Q: A phenylalanine sits on a strand of this archaeal putative adenylate kinase, within the site that a nanobody design covers. How does the binder meet it?

Target: MIIVFTGTPGTGKTTVARSYAKKNKWKYVDVNVVIDKHELVEKYDVARDTFVVNEKKLGKVLVDLIKKNENLVIDSHMAHYVPKKYVDVVFVTKCDLRMLKKRLEYRKYKTKKVRENMDAEIFDICLNEAMELGHKVVVLDTTHDSLRKLLKIVEDAIGKNK

Starting nanobody: QVQLQESGGGLVQPGGSLRLSCAASGLTSRILAMGWFRQAPGKEREFVAMIIWSNGNTDYADSVKGRFTISRDNGKNTVYLQMDSLKPEDTAVYYCAAALRDRALSGGHSPFTSWGQGTQVTVSS

The two are predicted to dock like this:
């Protein structure tokens, strides 16, 4: 079982992903750690103000991890980093904008960056990417649902609670 | 934390040259990339050049390509901006910036999160 967690920074994706992996003794992979460890940053895209990752090499490293593990939790802010054919379910964390704002301010994000992340959440950037890639997508409401309930939703979606 | 200190700004005539330096200190092992941005009076801050630490790859704004060269000192945590064929429109405060491994890939914000205090470059007759 290969599951991916994605979501706007501050919506709780890493908390849920790490908690699920720990509870079930599944391997947890943070894609940003993989990118850093394998030095996969290639270029800077000036217009988008973002670094460009060597996606071919990243895909190869992730496929090797998938093949070595029966069960894997992948934490990725970009759903397309993980080859679709290996992914069973994508979970997208969301929270309401007022709570997102408070979480980002607590993390000491500057006002302009808080607004940018709130805009990304308003436009459903992470959700739309996962759906456009054709994944099976499940939304996790981190505003109203407890961690225990969120983990139960994950288990139900993958059919483990039978 | 990473601290950045620029030097080398000044007054120069059109067609002249300057070399800016930026020294990084603190937790410099966390640097992914370093670069230069500039801000003219009344304008938005804009990208000039950057260099990726691990592979030496560089990128430039179209307005400076062929005139500016970014480089780094392998033995020091220092980047340089060689500015040749300077024009009045290059007049700005130049800021050194760093992208750090732990913040640069998170998305939803600019990857450059550490900034120097800036150095003035004035190109005038």
């Amino acid at each position: 079982m290969i599951i991916v967690f994605t979501g706007t920074p501050g919506t709780g994706k890493t908390t849920v992903a790490r908690s699920y992996a720990k509870k079930n003794k599944w391997k947890y992979v943070d894609v940003n750690v993989v990118i850093d460890k394998h030095e996969l940053v290639e270029k800077y895209d000036v217009a988008r103000d973002t670094f460009v990752v060597n996606e071919k090499k990243l895909g190869k490293v992730l496929v090797d991890l998938i093949k070595k593990n029966e069960n894997l939790v992948i934490d990725s802010h970009m759903a397309h980093y993980v080859p679709k054919k290996y992914v069973d379910v994508v979970f997208v964390t969301k929270c309401d904008l007022r709570m997102l704002k408070k979480r980002l301010e607590y993390r000491k994000y500057k006002t302009k960056k808080v607004r940018e992340n709130m805009d990304a959440e308003i436009f459903d950037i992470c959700l739309n990417e996962a759906m456009e890639l054709g994944h099976k997508v499940v939304v996790l409401d981190t505003t109203h649902d407890s961690l225990r309930k969120l983990l139960k939703i994950v288990e139900d979606a993958i059919g483990k609670n039978k | 934390q990473v601290q950045l200190q620029e030097s080398g700004g000044g007054l120069v005539q059109p067609g002249g040259s300057l070399r800016l330096s930026c020294a990084a200190s603190g937790l410099t092992s966390r640097i992914l990339a370093m670069g230069w941005f500039r801000q003219a009076p009344g304008k938005e801050r804009e990208f000039v050049a950057m260099i990726i630490w691990s592979n030496g790859n560089t990128d430039y704004a179209d307005s400076v390509k062929g005139r500016f060269t970014i480089s780094r000192d392998n033995g020091k945590n220092t980047v340089y901006l060689q500015m040749d064929s300077l024009k009045p429109e290059d007049t700005a405060v130049y800021y050194c910036a760093a992208a750090l491994r732990d913040r640069a890939l998170s998305g939803g914000h600019s990857p450059f999160t550490s900034w120097g205090q800036g150095t003035q470059v004035t190109v005038s007759s």

A: All structures and binding outcomes here come from a predictive model, not from measurement. Numbering runs sequentially along each chain, without an antibody scheme. The target's Phe51 is surrounded by nonpolar binder side chains, including Leu32, Ala33, Pro111 and Phe112. CDR2 hydrogen-bonds to the target backbone at Val41, Glu42 and Tyr44, while CDR3 reaches the nearby helices.

Q: Taking that nanobody as the working design, what do p.Ala33Leu in CDR1 and p.Ile52Lys in CDR2 do?

A: The pair underperforms badly in silico. Binder Ala33 originally rests on target Phe51, and Ile52 on target Val41, Glu42 and Lys43. The variant cannot be placed reliably, so crowding by leucine and burial of lysine's charge are only possible explanations.

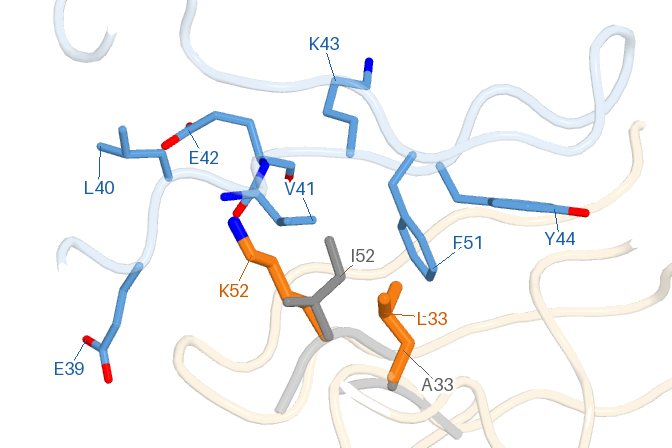
Changes p.Ala33Leu and p.Ile52Lys, overlaid on the earlier pose near target Val41 and Phe51, with old side chains gray, new ones orange and target residues blue. Dashes in these pictures mark polar contacts in a single prediction; the discussion ignores those that don't recur across predictions.

Q: What about p.Ser54Gln in CDR2?

A: It roughly ties with the working design and is not kept. Both side chains lie against target Glu39, so the longer amide appears to add little.

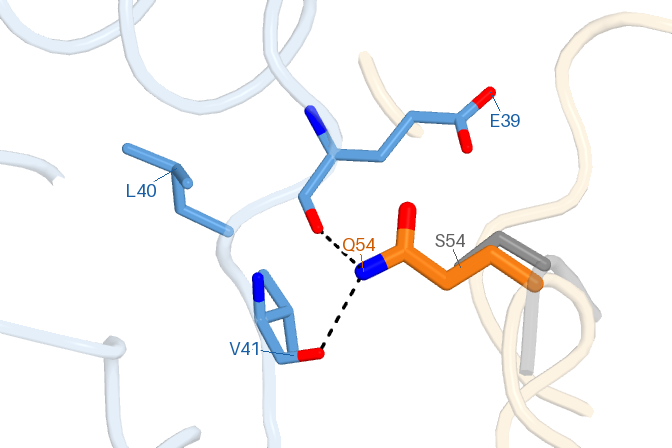
Change p.Ser54Gln beside target Glu39, Leu40 and Val41.

Q: How does p.Gly107Leu in CDR3 fare?

A: About level, so glycine stays. Leucine settles against target Pro9 and His77, which glycine only grazes, but filling that space with hydrocarbon is apparently not enough.

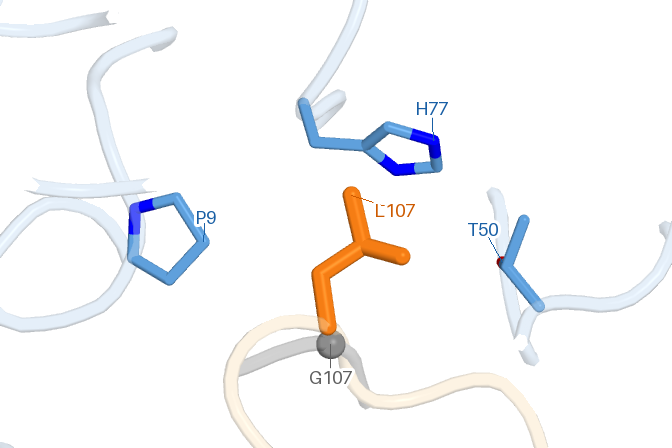
Change p.Gly107Leu near target Pro9 and His77, with the old binder overlaid on the new pose.

Q: And p.Ser54Gly?

A: The prediction hardly moves, and serine remains. Removing the side chain nearly ends the contact with target Glu39, suggesting that it contributes little.

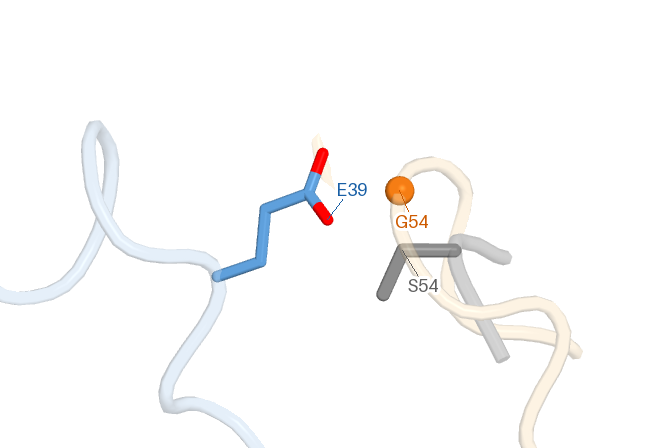
Change p.Ser54Gly beside target Glu39.

Q: What comes of p.Arg103Lys with p.Leu105Phe in CDR3?

A: This trial underperforms in silico. Neither residue at binder position 103 has a stable target partner. Phenylalanine keeps leucine's packing against target Asn32, Ile35 and Val41 but loses its backbone hydrogen bond to Asn32. The ring may displace the loop, though neither change is tested alone.

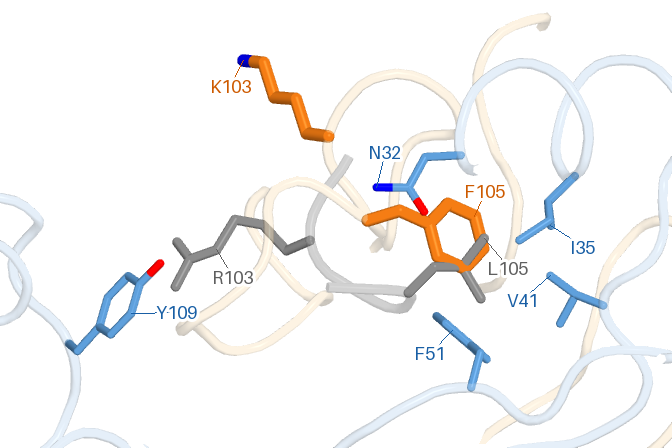
Changes p.Arg103Lys and p.Leu105Phe with target Asn32, Ile35 and Val41.

Q: And p.Asn55His with p.Asn57Gly in CDR2?

A: They come out about even and are not adopted. Histidine preserves the hydrogen bond to the backbone of target Val41, while glycine gives up the one to Glu42. That second bond seems dispensable, at least in this pairing.

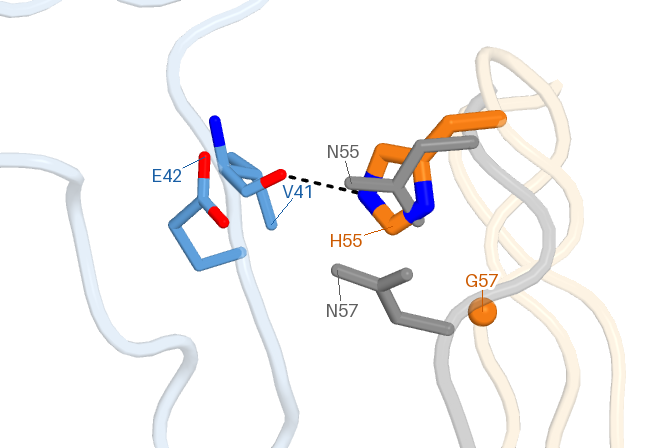
Changes p.Asn55His and p.Asn57Gly along target Val41 and Glu42.

Q: What does p.Ser54Lys do?

A: It performs much like the working design, which stands. Lysine adds a salt bridge to target Glu39, but the cost of shedding water and ordering a flexible side chain may cancel the attraction.

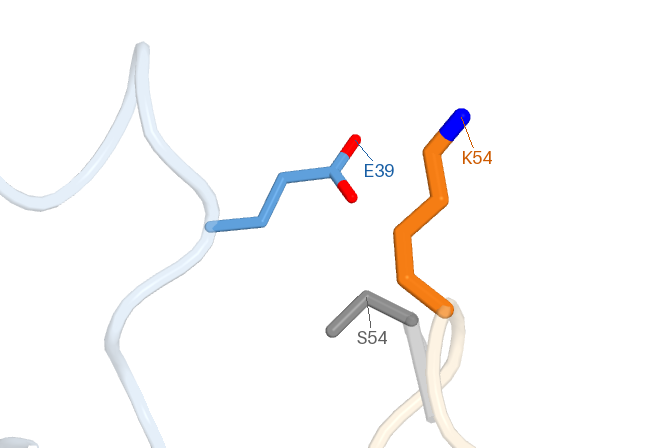
Change p.Ser54Lys beside target Glu39.

Q: How about p.His109Arg in CDR3?

A: It outperforms in silico and becomes the working design. Arginine lies against target Tyr109, as histidine does, while binder Leu105 trades contact with target Val41 for Asp36. A flat, positive guanidinium group can pair well with an aromatic ring, though the contacts alone do not explain the gain.

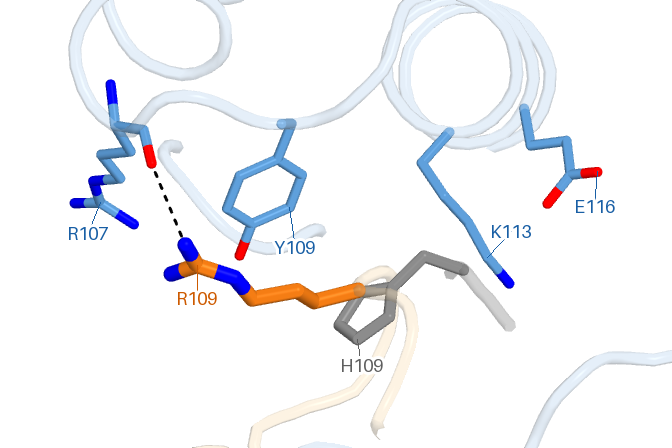
Change p.His109Arg among target Tyr109, Lys113 and Glu116.

Q: From there, what about p.Arg103Met with p.Arg109Glu?

A: In silico, the combination underperforms. Binder position 103 still has no steady partner, and Leu105 shifts back from target Asp36 to Val41. Glutamate only skims target Asp49, Tyr109 and Lys113. Losing arginine's packing on the tyrosine is a plausible cause, although the trial also removes a second positive charge.

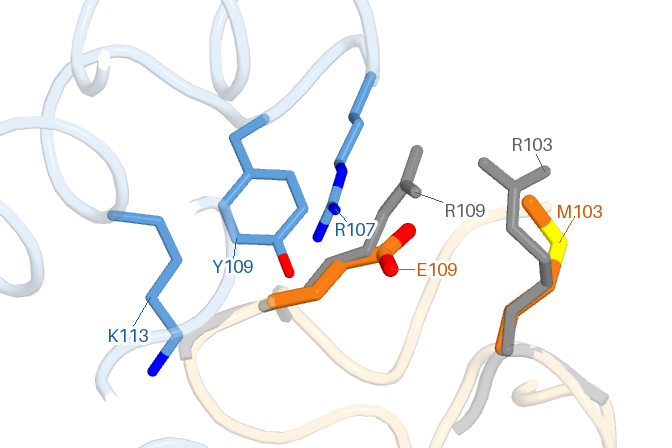
Changes p.Arg103Met and p.Arg109Glu with target Arg107, Tyr109 and Lys113.

Q: And p.Ser54Thr?

A: Essentially a draw, so serine is retained. Threonine meets target Glu39 just as serine does, and its extra methyl seems unimportant at this tolerant position.

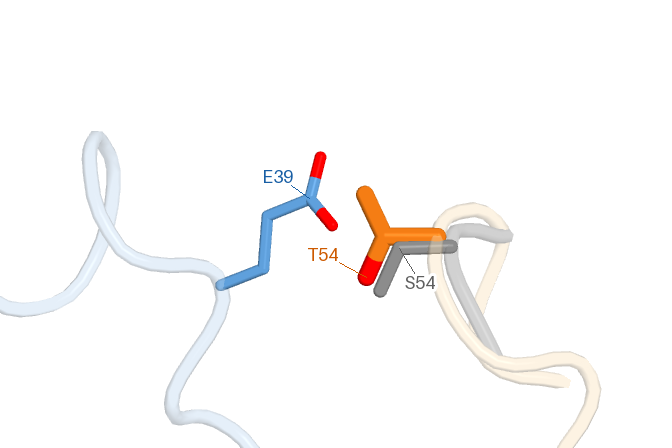
Change p.Ser54Thr beside target Glu39.

Q: What happens with p.Leu105Ser?

A: It underperforms in silico by a wide margin. Leucine nestles against target Asn32, Ile35 and Asp36, with a backbone hydrogen bond to Asn32, whereas serine merely brushes Asn32 and His77. Binder Ile52, Ala104 and Gly108 also lose their respective contacts with target Val41, Phe51 and Asn117. Such widespread losses suggest that leucine anchors the loop.

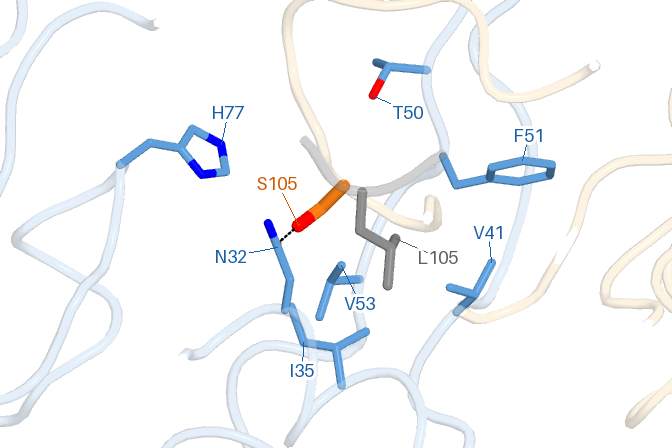
Change p.Leu105Ser among target Asn32, Ile35 and His77.

Q: How do p.Asp102Leu and p.Gly107Glu in CDR3 fare?

A: Together they strongly outperform in silico, and both enter the working design. Where aspartate has no lasting contact, Leu102 lies against target Val33 and Asp36. Glu107 turns glycine's glancing contacts into packing on target Pro9 and His77, a salt bridge to Lys13, a hydrogen bond to Asn32 and a backbone hydrogen bond to Tyr109. Binder Leu105 lets go of target Asp36.

Glutamate can satisfy polar partners that leucine at 107 cannot, and Leu102 removes a negative charge near an acidic target residue. Either change, or both, could account for the gain.

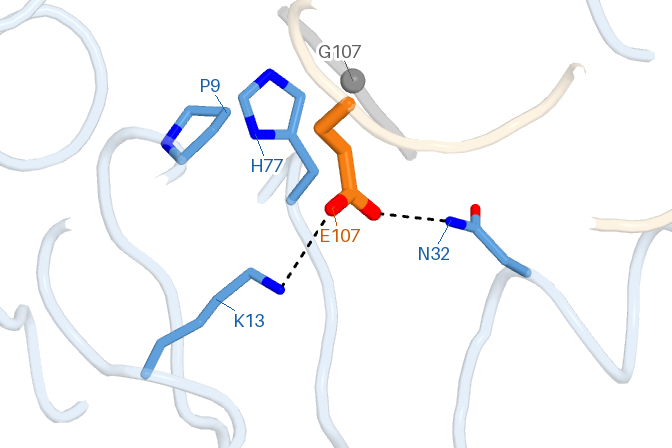
Change p.Gly107Glu among target Pro9, Lys13, Asn32 and His77.

Q: What about p.Met50Lys in CDR2 with p.Phe112Val in CDR3?

A: This variant underperforms severely in silico. In the working design, both positions press against target Tyr44, and Phe112 also meets target Phe51. The variant docks differently, with Lys50 at target Ile122, Phe123 and Asp124, and Val112 scarcely reaching target Arg48. Adding charge while removing a ring probably disrupts the hydrophobic cluster.

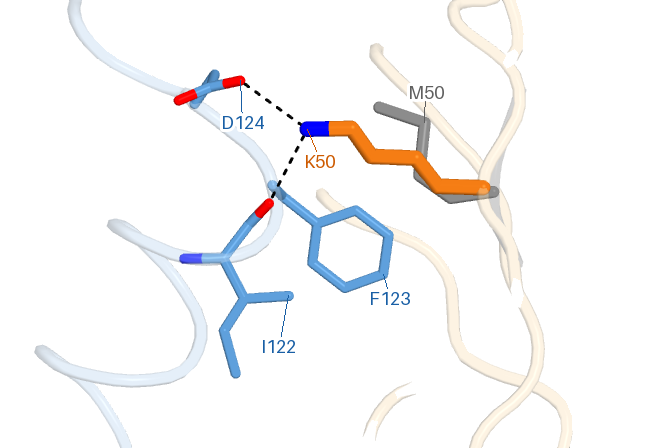
Change p.Met50Lys near target Ile122, Phe123 and Asp124, with the old binder overlaid on the new pose.

Q: And p.Leu102Tyr with p.Arg109Trp?

A: They heavily underperform in silico. Tyrosine keeps target Val33, exchanges Asp36 for Asn32 and hydrogen-bonds to Asp30. Tryptophan leaves target Tyr109 and only grazes Asp49 and Lys113. Binder Leu105 and Gly108 lose their backbone hydrogen bonds, so one or both bulky rings may unseat the loop.

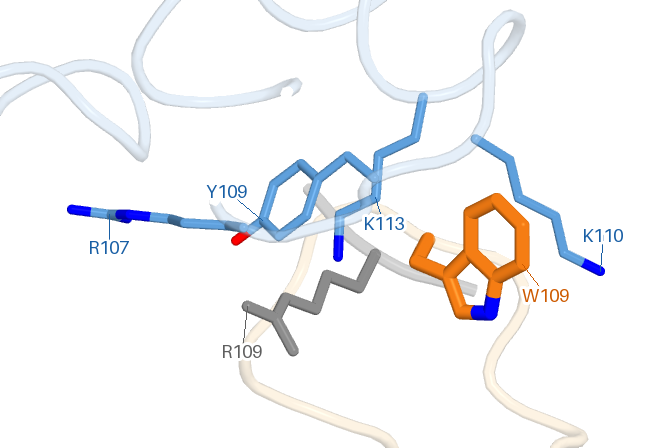
Change p.Arg109Trp near target Tyr109 and Lys113.

Q: What follows from p.Pro111His in CDR3?

A: Histidine underperforms proline in silico. It keeps the packing on target Asp49 and Phe51, adding Thr50 and a hydrogen bond to the Asp49 backbone. However, binder Gly108 and Ser110 lose their bonds to target Asn117 and Asp49. Proline's rigidity may hold those neighbours in place.

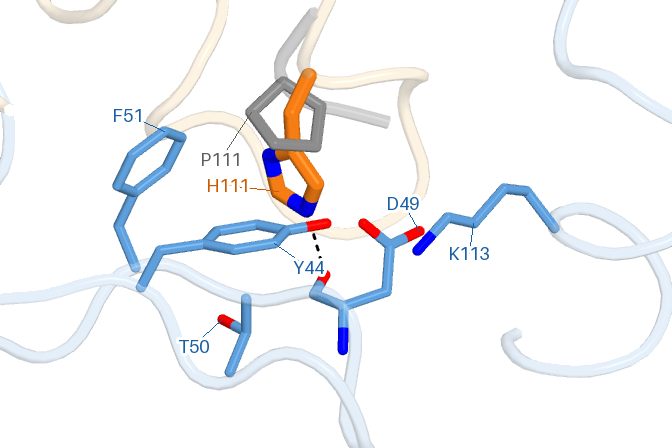
Change p.Pro111His beside target Asp49, Thr50 and Phe51.

Q: How does p.Gly108Ala in the same loop compare?

A: It underperforms the working design in silico. The backbone hydrogen bond switches from target Asn117 to Tyr109, which alanine also leans on. The added methyl may disfavor a turn that glycine allows.

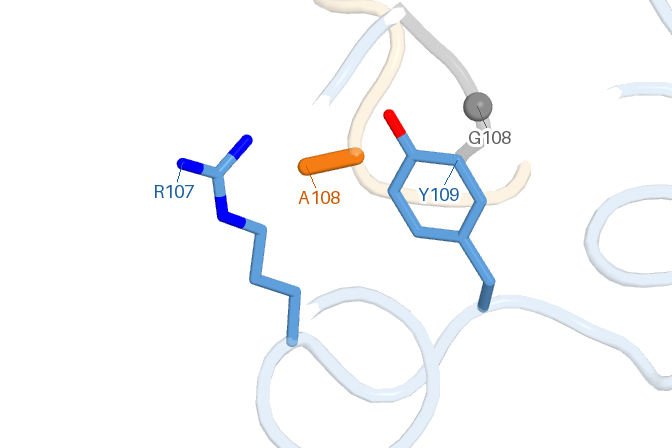
Change p.Gly108Ala near target Arg107 and Tyr109, with the old binder overlaid on the new pose.

Q: And nearby p.Ser106Arg?

A: It makes no clear difference and is left out. Both residues barely reach target Asn32, so the long, charged side chain apparently finds no useful partner.

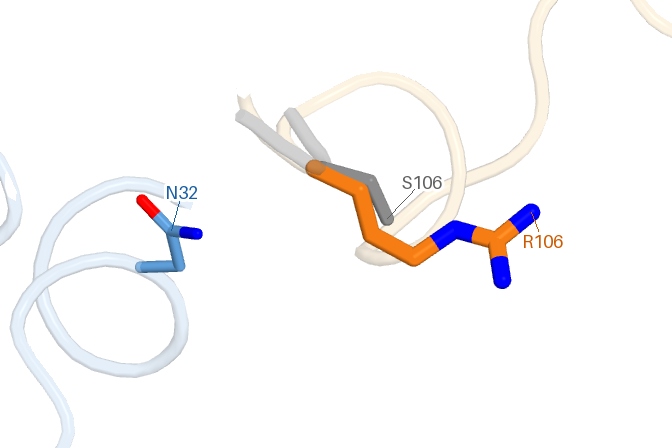
Change p.Ser106Arg beside target Asn32.

Q: What do p.Ala33Asp and p.Leu102Pro do?

A: In silico they underperform drastically. Alanine's contact with target Phe51 and leucine's with target Val33 and Asp36 give way to a complex too uncertain to interpret. A buried charge or a proline-constrained backbone could be responsible.

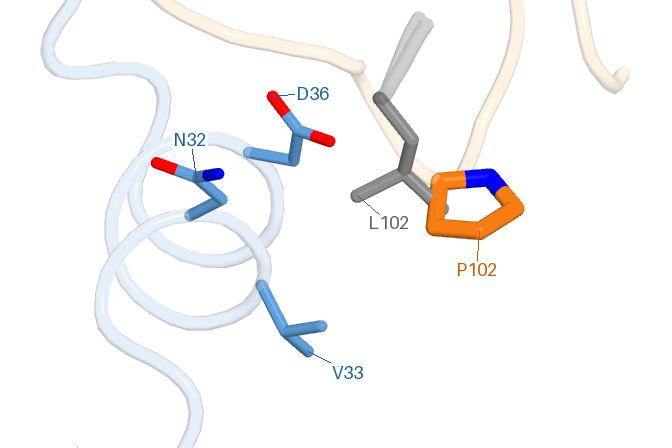
Change p.Leu102Pro with target Asn32, Val33 and Asp36.

Q: Which design comes out best overall?

A: The one carrying p.Asp102Leu, p.Gly107Glu and p.His109Arg. It far outperforms the start in silico, and its interface is predicted with confidence.

Final nanobody: QVQLQESGGGLVQPGGSLRLSCAASGLTSRILAMGWFRQAPGKEREFVAMIIWSNGNTDYADSVKGRFTISRDNGKNTVYLQMDSLKPEDTAVYYCAAALRLRALSEGRSPFTSWGQGTQVTVSS

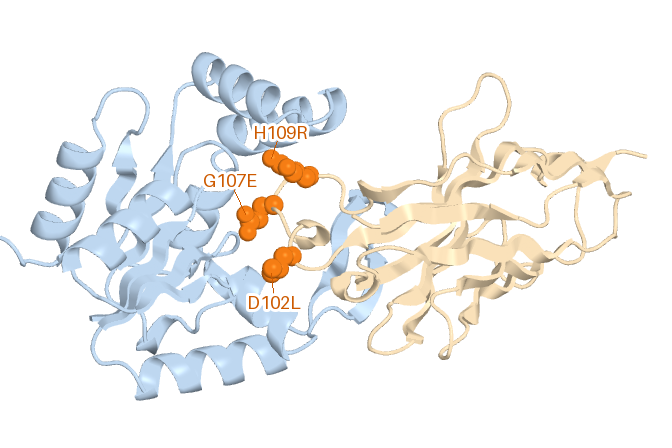
The final complex, with the target pale blue, the binder pale orange and side chains that differ from the start as orange spheres.

Q: What does this target want from a binder?

A: The predictions favor a nonpolar surface against target Tyr44 and Phe51, supplied by the binder's small Ala33, Met50, rigid Pro111 and aromatic Phe112, with Ile52 alongside. In CDR3 they favor leucine at 105, glycine at 108 and arginine at 109, plus the pairing of aliphatic Leu102 on the target helix with acidic Glu107 by target Lys13. Binder positions 54 and 106 gain nothing from the substitutions tried.

They disfavor variants that bring charge into the nonpolar surface, put large rings at binder positions 102, 105 or 109, or shrink Leu105 to serine, although the evidence on charge and rings comes from paired changes. New contacts do not appear to pay when CDR3 loses its backbone hydrogen bonds to target Asn32 or Asn117.